Researcher: How does a small protein grip a helical surface where exposed aromatic and aliphatic side chains lie among arginines and glutamines? That is the problem posed by this ArsR family transcriptional regulator from Acidobacteriota.

The target sequence is: MSSGEVEATAKAKPKRAIEVLRDRQGGMSKELKEYFNAQQKVRKALRGALQAGPKTVPQVAAETRIESSAVLWHLMAMRRYGEVTDGPEQDGYVLYRLKGA

The starting minibinder is: SRKALEAFQSQLAFLKKYKYIVLAVEDEKGKVLGVFRIKRKEAIKIAREILRENPDAKLLVFPPPKGSEEEEEEEED

Co-folded model of the target and the binder:
Amino acid sequence: MSSGEVEATAKAKPKRAIEVLRDRQGGMSKELKEYFNAQQKVRKALRGALQAGPKTVPQVAAETRIESSAVLWHLMAMRRYGEVTDGPEQDGYVLYRLKGA
Amino acid sequence: SRKALEAFQSQLAFLKKYKYIVLAVEDEKGKVLGVFRIKRKEAIKIAREILRENPDAKLLVFPPPKGSEEEEEEEED
């Protein structure tokens, strides 16, 4: 029984990676979608805070009322994807800025 | 897409203590193609496959939601 299941999709074109992941999860995950949406709301708030100019993590955290650890995590991610760049230091903290508006 | 993979790999370095992570895939226009819970050890292979098929996709990675993952690995190594 278990050994013979390999042929379920063998004749079809290899599934795209996204379709394989979707099949493994059994479709939509409401919890993961809500989690992702919450993360995106945080990033939207950070973009808003940086619209006025460069800011440090403590400045962004104070303005958005988001924990500094979460602010740092998201800014690091945004930096690695090129949305945010770091500028000079101010008072020992890195100033972060939006790369493009 | 090469730049996106490098950014993805750099983010994974901060997630070494998690067995599972959350991967979100967006196309170049910001449309969400999917949000998935995947094994961290499979993340690079999965990212390569997605970027091969969607060269301009953006790969976003996050820690697992609180209470959904163990953090035992950090104490072992």

Modeller: Greasy patches need covering without stranding their polar neighbours. All structures and binding outcomes here are computed predictions, not measurements. Mutated residues are always the binder's, and the partners they touch are the target's.

Researcher: The first round combines Ala24→Val and Glu42→Gln. Ala24 rests against target Phe36, and Glu42 forms a salt bridge with Arg24. What happens?

Modeller: The variant is predicted to bind worse. Val24 keeps the same partner, but neutral Gln42 makes no lasting contact, and hydrogen bonds disappear elsewhere. Losing the charge pair is a plausible cause.

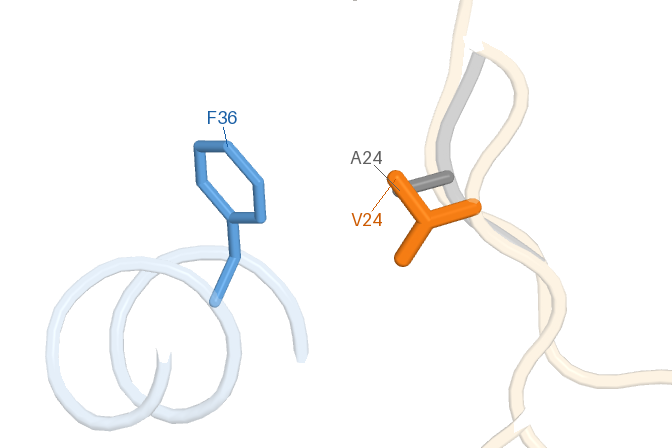
Ala24→Val beside target Phe36, with old side chains gray, new ones orange and target residues blue. Throughout, dashed lines are the polar contacts of just the one model drawn; the text counts only contacts that most of the models share.

Researcher: What about Arg37→Gln, Phe62→Ile and Pro65→Trp? Arg37 touches Leu32 and makes a backbone hydrogen bond to Gln25. Phe62 sits among target Tyr35, Phe36, Gln39, Arg43 and His74, and Pro65 meets Tyr35.

Modeller: Predicted binding is worse. Gln37 keeps the bond but loses Leu32, Ile62 no longer reaches Arg43 or His74, and Trp65 gains no partner. Isoleucine probably cannot fill the space a flat ring occupies.

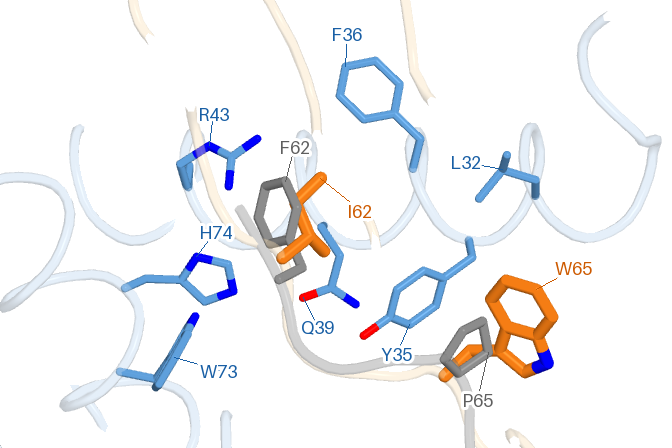
Phe62→Ile and Pro65→Trp, with target Tyr35, Phe36, Arg43 and His74.

Researcher: Next come Glu53→Lys and Val61→Tyr. Glu53, in the second helix, pairs with Arg16 and hydrogen-bonds to the Ala17 backbone, while Val61 grazes Trp73.

Modeller: This pair is also predicted to bind worse. Lys53 only skims Arg16, and Tyr61 gets no better hold on Trp73. A positive charge is likely unwelcome beside the arginine.

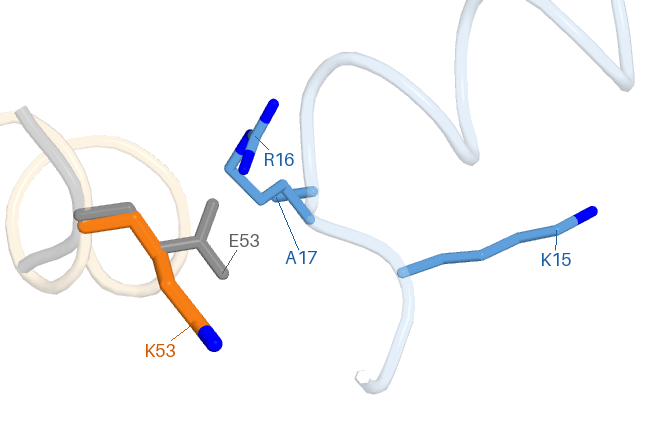
Glu53→Lys near target Arg16 and Ala17.

Researcher: And Glu53→Asn, at that same site, with Leu23→Tyr and Pro64→Gln? Leu23 just brushes Leu21, as Pro64 does Tyr35.

Modeller: Binding comes out worse in the prediction. Asn53 keeps both partners but cannot form a salt bridge, Tyr23 loses touch, and Gln64 stays marginal. The missing charge may matter, though the companions could share the blame.

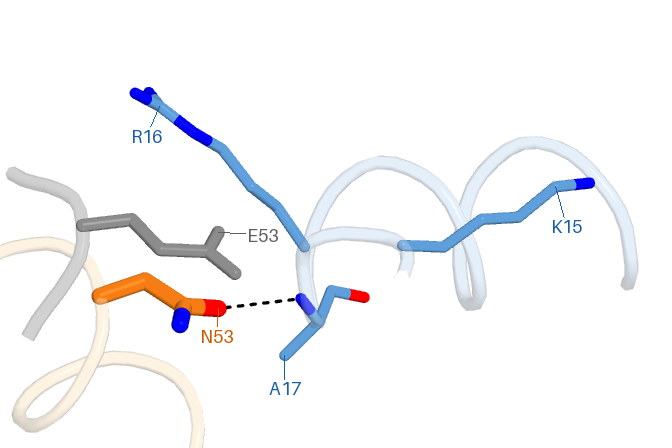
Glu53→Asn with target Arg16 and Ala17.

Researcher: How do Leu15→Met and Leu59→Met fare? Leu15 lies against Trp73, and the Leu59 backbone bonds to Tyr81.

Modeller: They are predicted to bind about as well as the starting design, which remains the current lead. Met15 still covers Trp73, while Met59 loses the bond. One flexible hydrophobic chain seems able to replace another at position 15.

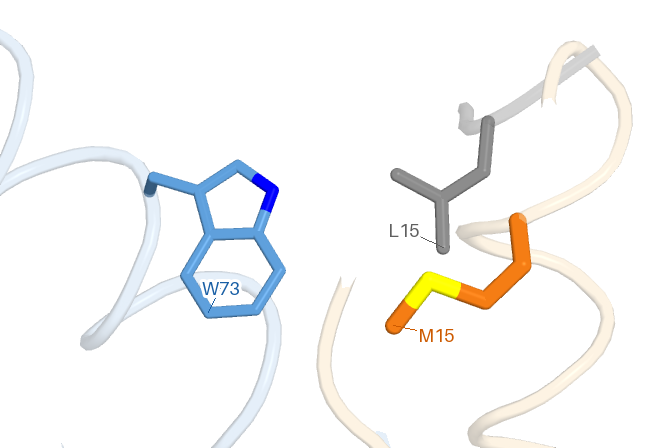
Leu15→Met against target Trp73.

Researcher: Consider Ser10→Phe, Phe36→Glu and Pro63→Val. Ser10 touches Arg80, and the binder's Phe36 nestles among Ile18, Leu21, Arg22 and Gln25. Pro63 contacts Trp73 and bonds through its backbone to Tyr35.

Modeller: This variant is predicted to bind far worse. It has no reliable placement on the target, so new contacts cannot be read. Putting a carboxylate against isoleucine and leucine is a likely penalty, but it is not tested alone.

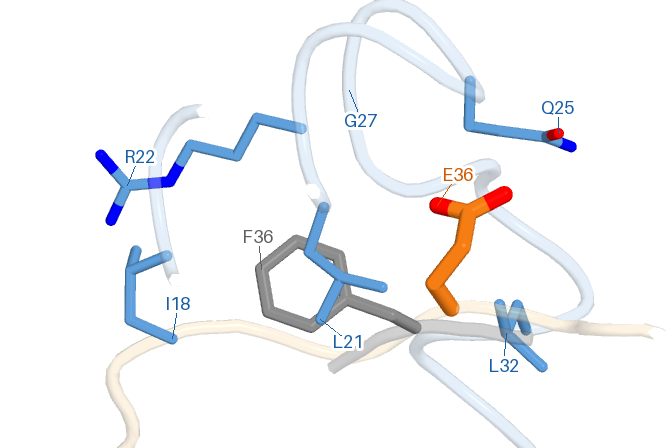
Phe36→Glu with target Ile18, Leu21, Arg22 and Gln25.

Researcher: What follows from Phe14→Met and Glu74→Asp? Phe14, in the first helix, leans on Trp73 and Arg80. Glu74, in the acidic tail, has no regular partner.

Modeller: The result is predicted to bind far better and becomes the current lead. Met14 keeps both partners and adds Met76 and Ala77, while binder Ser10 gains a hydrogen bond to Arg80. Asp74 stays free, so I infer that the pliable methionine helps, settling against the target helix where a rigid ring cannot.

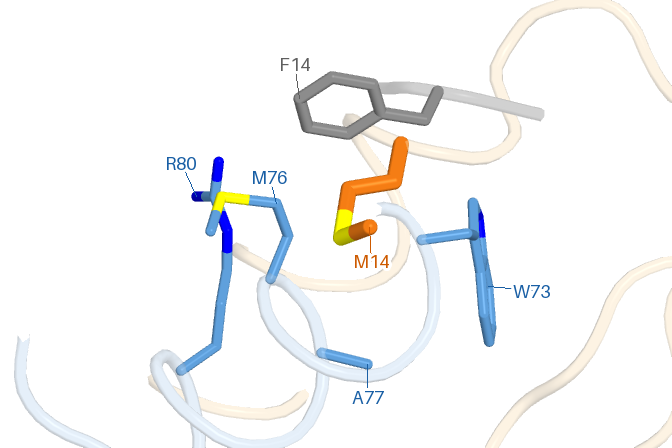
Phe14→Met among target Trp73, Met76, Ala77 and Arg80.

Researcher: On that lead come Gln11→Val, Val35→Ile and Glu53→Asp. Gln11 touches Ala77 and hydrogen-bonds to Tyr81. Val35 meets target Leu32 and Phe36, with a backbone bond to Gln25. Glu53 contacts Arg16 and Ala17, now without a salt bridge.

Modeller: Together they are predicted to bind better, and all are carried into the current lead. Val11 gives up its hydrogen bond but adds Trp73 and Arg80, Ile35 extends to Met28 and Lys33, and Asp53 keeps the existing contacts. Broader nonpolar coverage probably helps, though no single mutation can claim the gain.

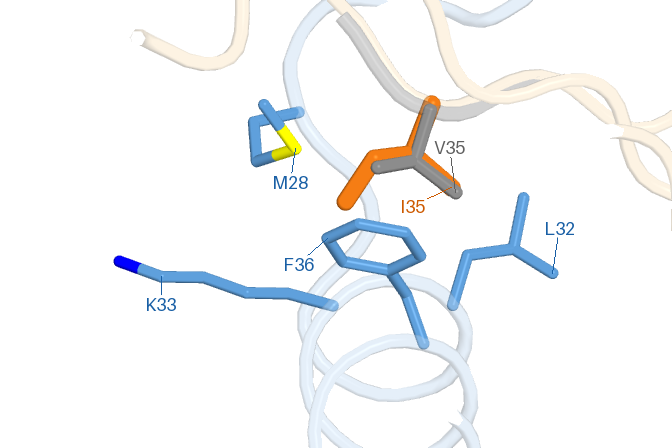
Val35→Ile with target Met28, Leu32, Lys33 and Phe36.

Researcher: Now take Ser10→Gly and Asn54→Glu. Ser10 hydrogen-bonds to Arg80, and Asn54 lightly touches Ile18.

Modeller: Predicted binding is essentially unchanged, so the current lead stays. Gly10 nearly lets go of Arg80, while Glu54 forms a salt bridge with Arg16. The loss and gain may cancel, or both may be minor.

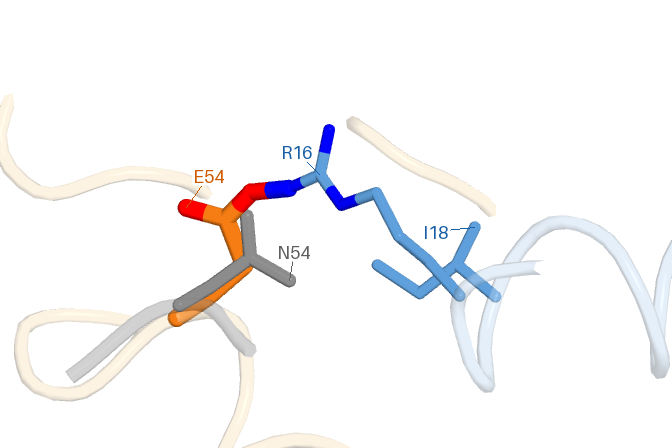
Asn54→Glu near target Arg16 and Ile18.

Researcher: What of Leu15→Arg, Val32→Ile and Pro63→Phe? Leu15 and Pro63 both lie against Trp73, Pro63 also bonds to Tyr35, and Val32 touches target Phe36.

Modeller: They are predicted to bind worse. Each new residue keeps its partners, so those contacts do not explain it. Elsewhere Val11 loses Trp73 and Phe62 loses His74, hinting that charge or bulk disturbs the fit around the tryptophan.

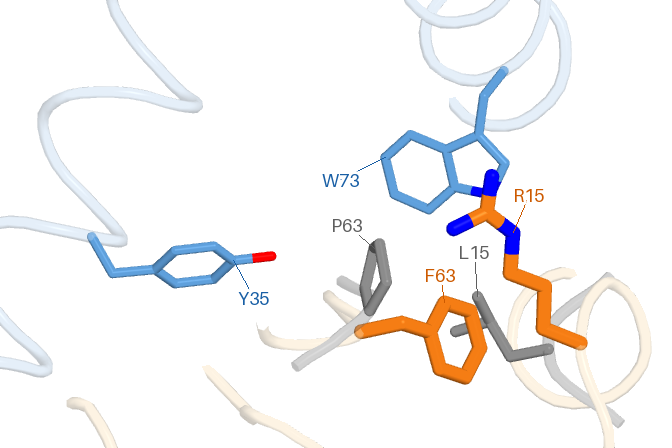
Pro63→Phe and Leu15→Arg with target Tyr35 and Trp73.

Researcher: Another round combines Ser10→Phe, Val61→Ala and Phe62→Tyr. Ser10 bonds to Arg80, the Val61 backbone bonds to Tyr81, and Phe62 fills its pocket, which now includes Trp73.

Modeller: Worse binding is predicted. Phe10 touches Arg80 without hydrogen bonds, Ala61 keeps its backbone bond, and Tyr62 bonds to Gln40 but loses His74. The added bulk at either 10 or 62 may shift the fit, since binder Leu60 also leaves target Phe36.

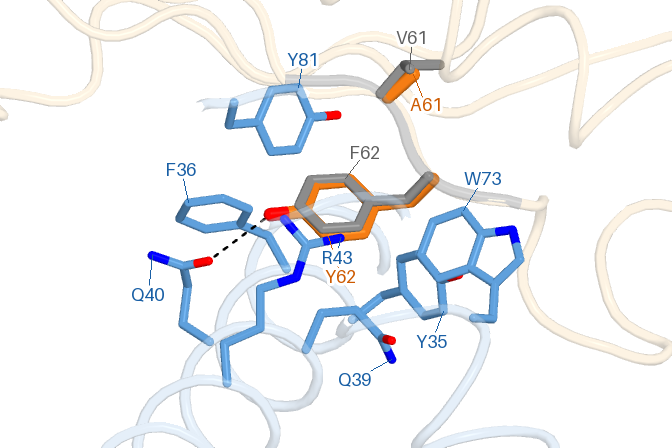
Phe62→Tyr and Val61→Ala with target Tyr35, Phe36, Gln40 and Tyr81.

Researcher: And Glu49→Phe, Asp53→Ile and Val61→Lys? Glu49 grazes Ala17, Asp53 holds Arg16 and Ala17, and Val61 has its backbone bond to Tyr81.

Modeller: That combination is predicted to bind far worse, with no trustworthy arrangement of the complex. Isoleucine cannot offer Asp53's side-chain hydrogen bond, and removing acids while adding lysine may suit this arginine-rich surface poorly.

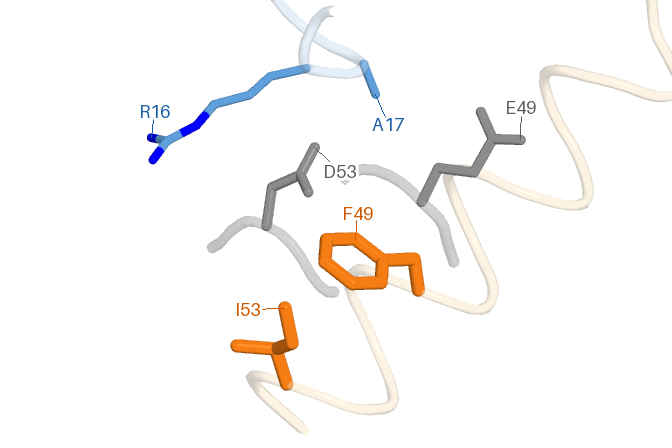
Asp53→Ile and Glu49→Phe near target Arg16 and Ala17, with the variant overlaid on the earlier pose.

Researcher: How about Leu33→Thr and Phe36→Ser, in the second strand? Leu33 covers Ile18 and makes a backbone bond to Arg22, while binder Phe36 lies against Leu21 and Arg22.

Modeller: Here the prediction is far worse binding. Thr33 hardly reaches Ile18 and loses its bond. Ser36 touches Leu21 and Gln25, but binder Ile46 leaves Leu21 and Ile35 loses its bond to Gln25. Small polar groups probably leave this greasy patch poorly covered.

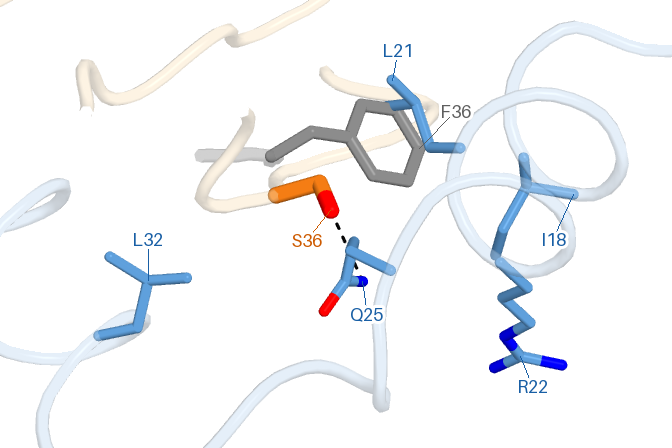
Phe36→Ser with target Ile18, Leu21, Arg22 and Gln25.

Researcher: Glu75→Asp and Glu76→Leu change tail residues that have no consistent target contact. What is the effect?

Modeller: The variant is predicted to bind much like the current lead, which is retained. Neither new residue engages the target, so these positions seem to matter little.

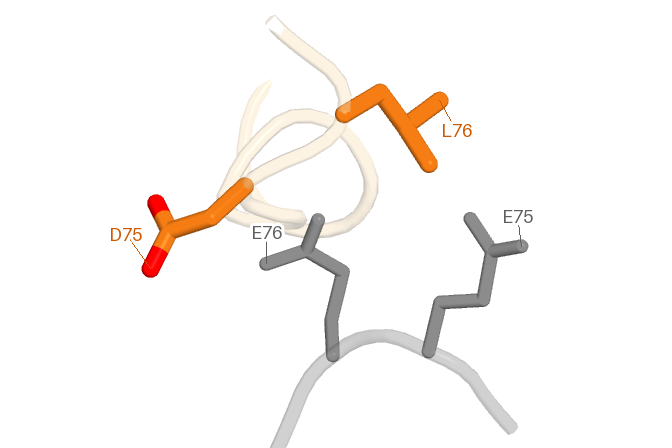
Glu75→Asp and Glu76→Leu, with the old binder overlaid on the new pose and no target residue near enough to draw.

Researcher: Then there are Met14→Val, Ile50→Val and Pro65→Tyr. Met14 spans Trp73, Met76 and Ala77, Ile50 touches Ile18, and Pro65 meets Tyr35.

Modeller: This set is predicted to bind worse. Val14 only skims Trp73 and Arg80, and Val50 loses Ile18, although Tyr65 adds Glu31. Both valines look too short for the surfaces they inherit.

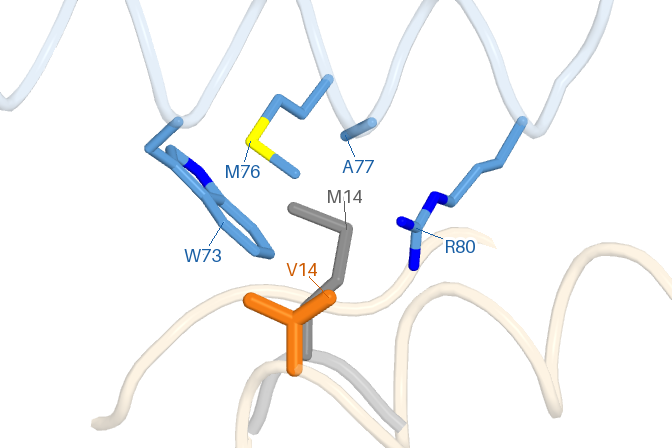
Met14→Val with target Trp73, Met76, Ala77 and Arg80.

Researcher: What happens with Ala7→Pro, Val11→Pro and Glu42→Lys? Ala7 touches Tyr81, Val11 contacts Trp73, Ala77, Arg80 and Tyr81, and Glu42 pairs with Arg24.

Modeller: Binding is predicted to be far worse. Pro7 adds Arg80, but Pro11 loses Trp73 and Tyr81, and Lys42 has no partner. Proline lacks the amide hydrogen a helix needs, so the first helix may distort, while the charge reversal removes the salt bridge.

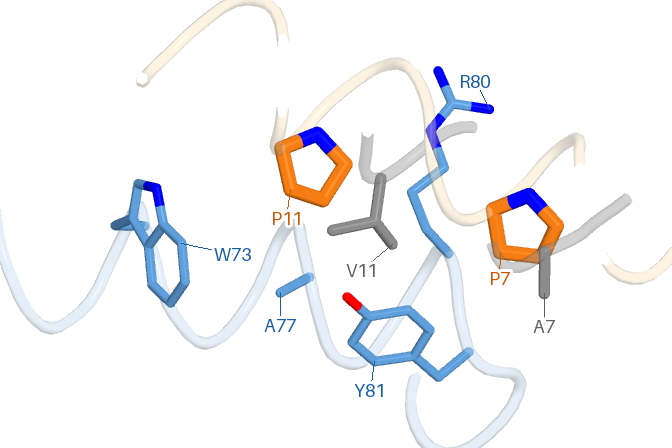
Val11→Pro and Ala7→Pro with target Trp73, Ala77, Arg80 and Tyr81.

Researcher: Which design is best overall?

Modeller: The one carrying Gln11→Val, Phe14→Met, Val35→Ile, Glu53→Asp and Glu74→Asp. It is predicted to bind far better than the start, with a confidently modelled interface.

Its sequence is: SRKALEAFQSVLAMLKKYKYIVLAVEDEKGKVLGIFRIKRKEAIKIAREILRDNPDAKLLVFPPPKGSEEEEEDEED

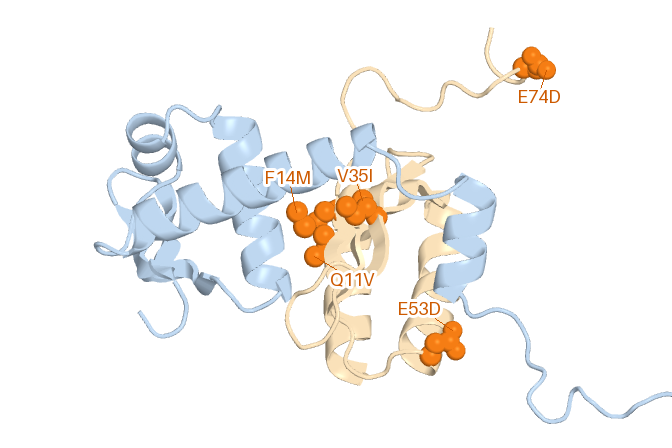
The whole final complex, with the target pale blue, the binder pale orange and changed side chains as orange spheres.

Researcher: So what does this target want from a binder?

Modeller: The predictions favor hydrophobic coverage bordered by acids, though combined mutations leave individual contributions uncertain. The target's Trp73-to-Tyr81 stretch suits an intact binder helix with a small residue at 10, valine at 11, a long flexible methionine at 14, and leucine or methionine at 15.

Target Ile18 and Leu21 favor large nonpolar partners such as binder Leu33, Phe36 and Ile50. The target surface around Leu32, Tyr35 and Phe36 suits binder Ile35 and Phe62, with Pro63 alongside. Acids at binder positions 42 and 53 complement target Arg24 and Arg16.

The predictions argue against removing or reversing those charges, shrinking the hydrophobic anchors or making them polar, and placing prolines in the first helix. Extra aromatic bulk brings no predicted gain in the combinations tried, and the end of the tail appears tolerant of change.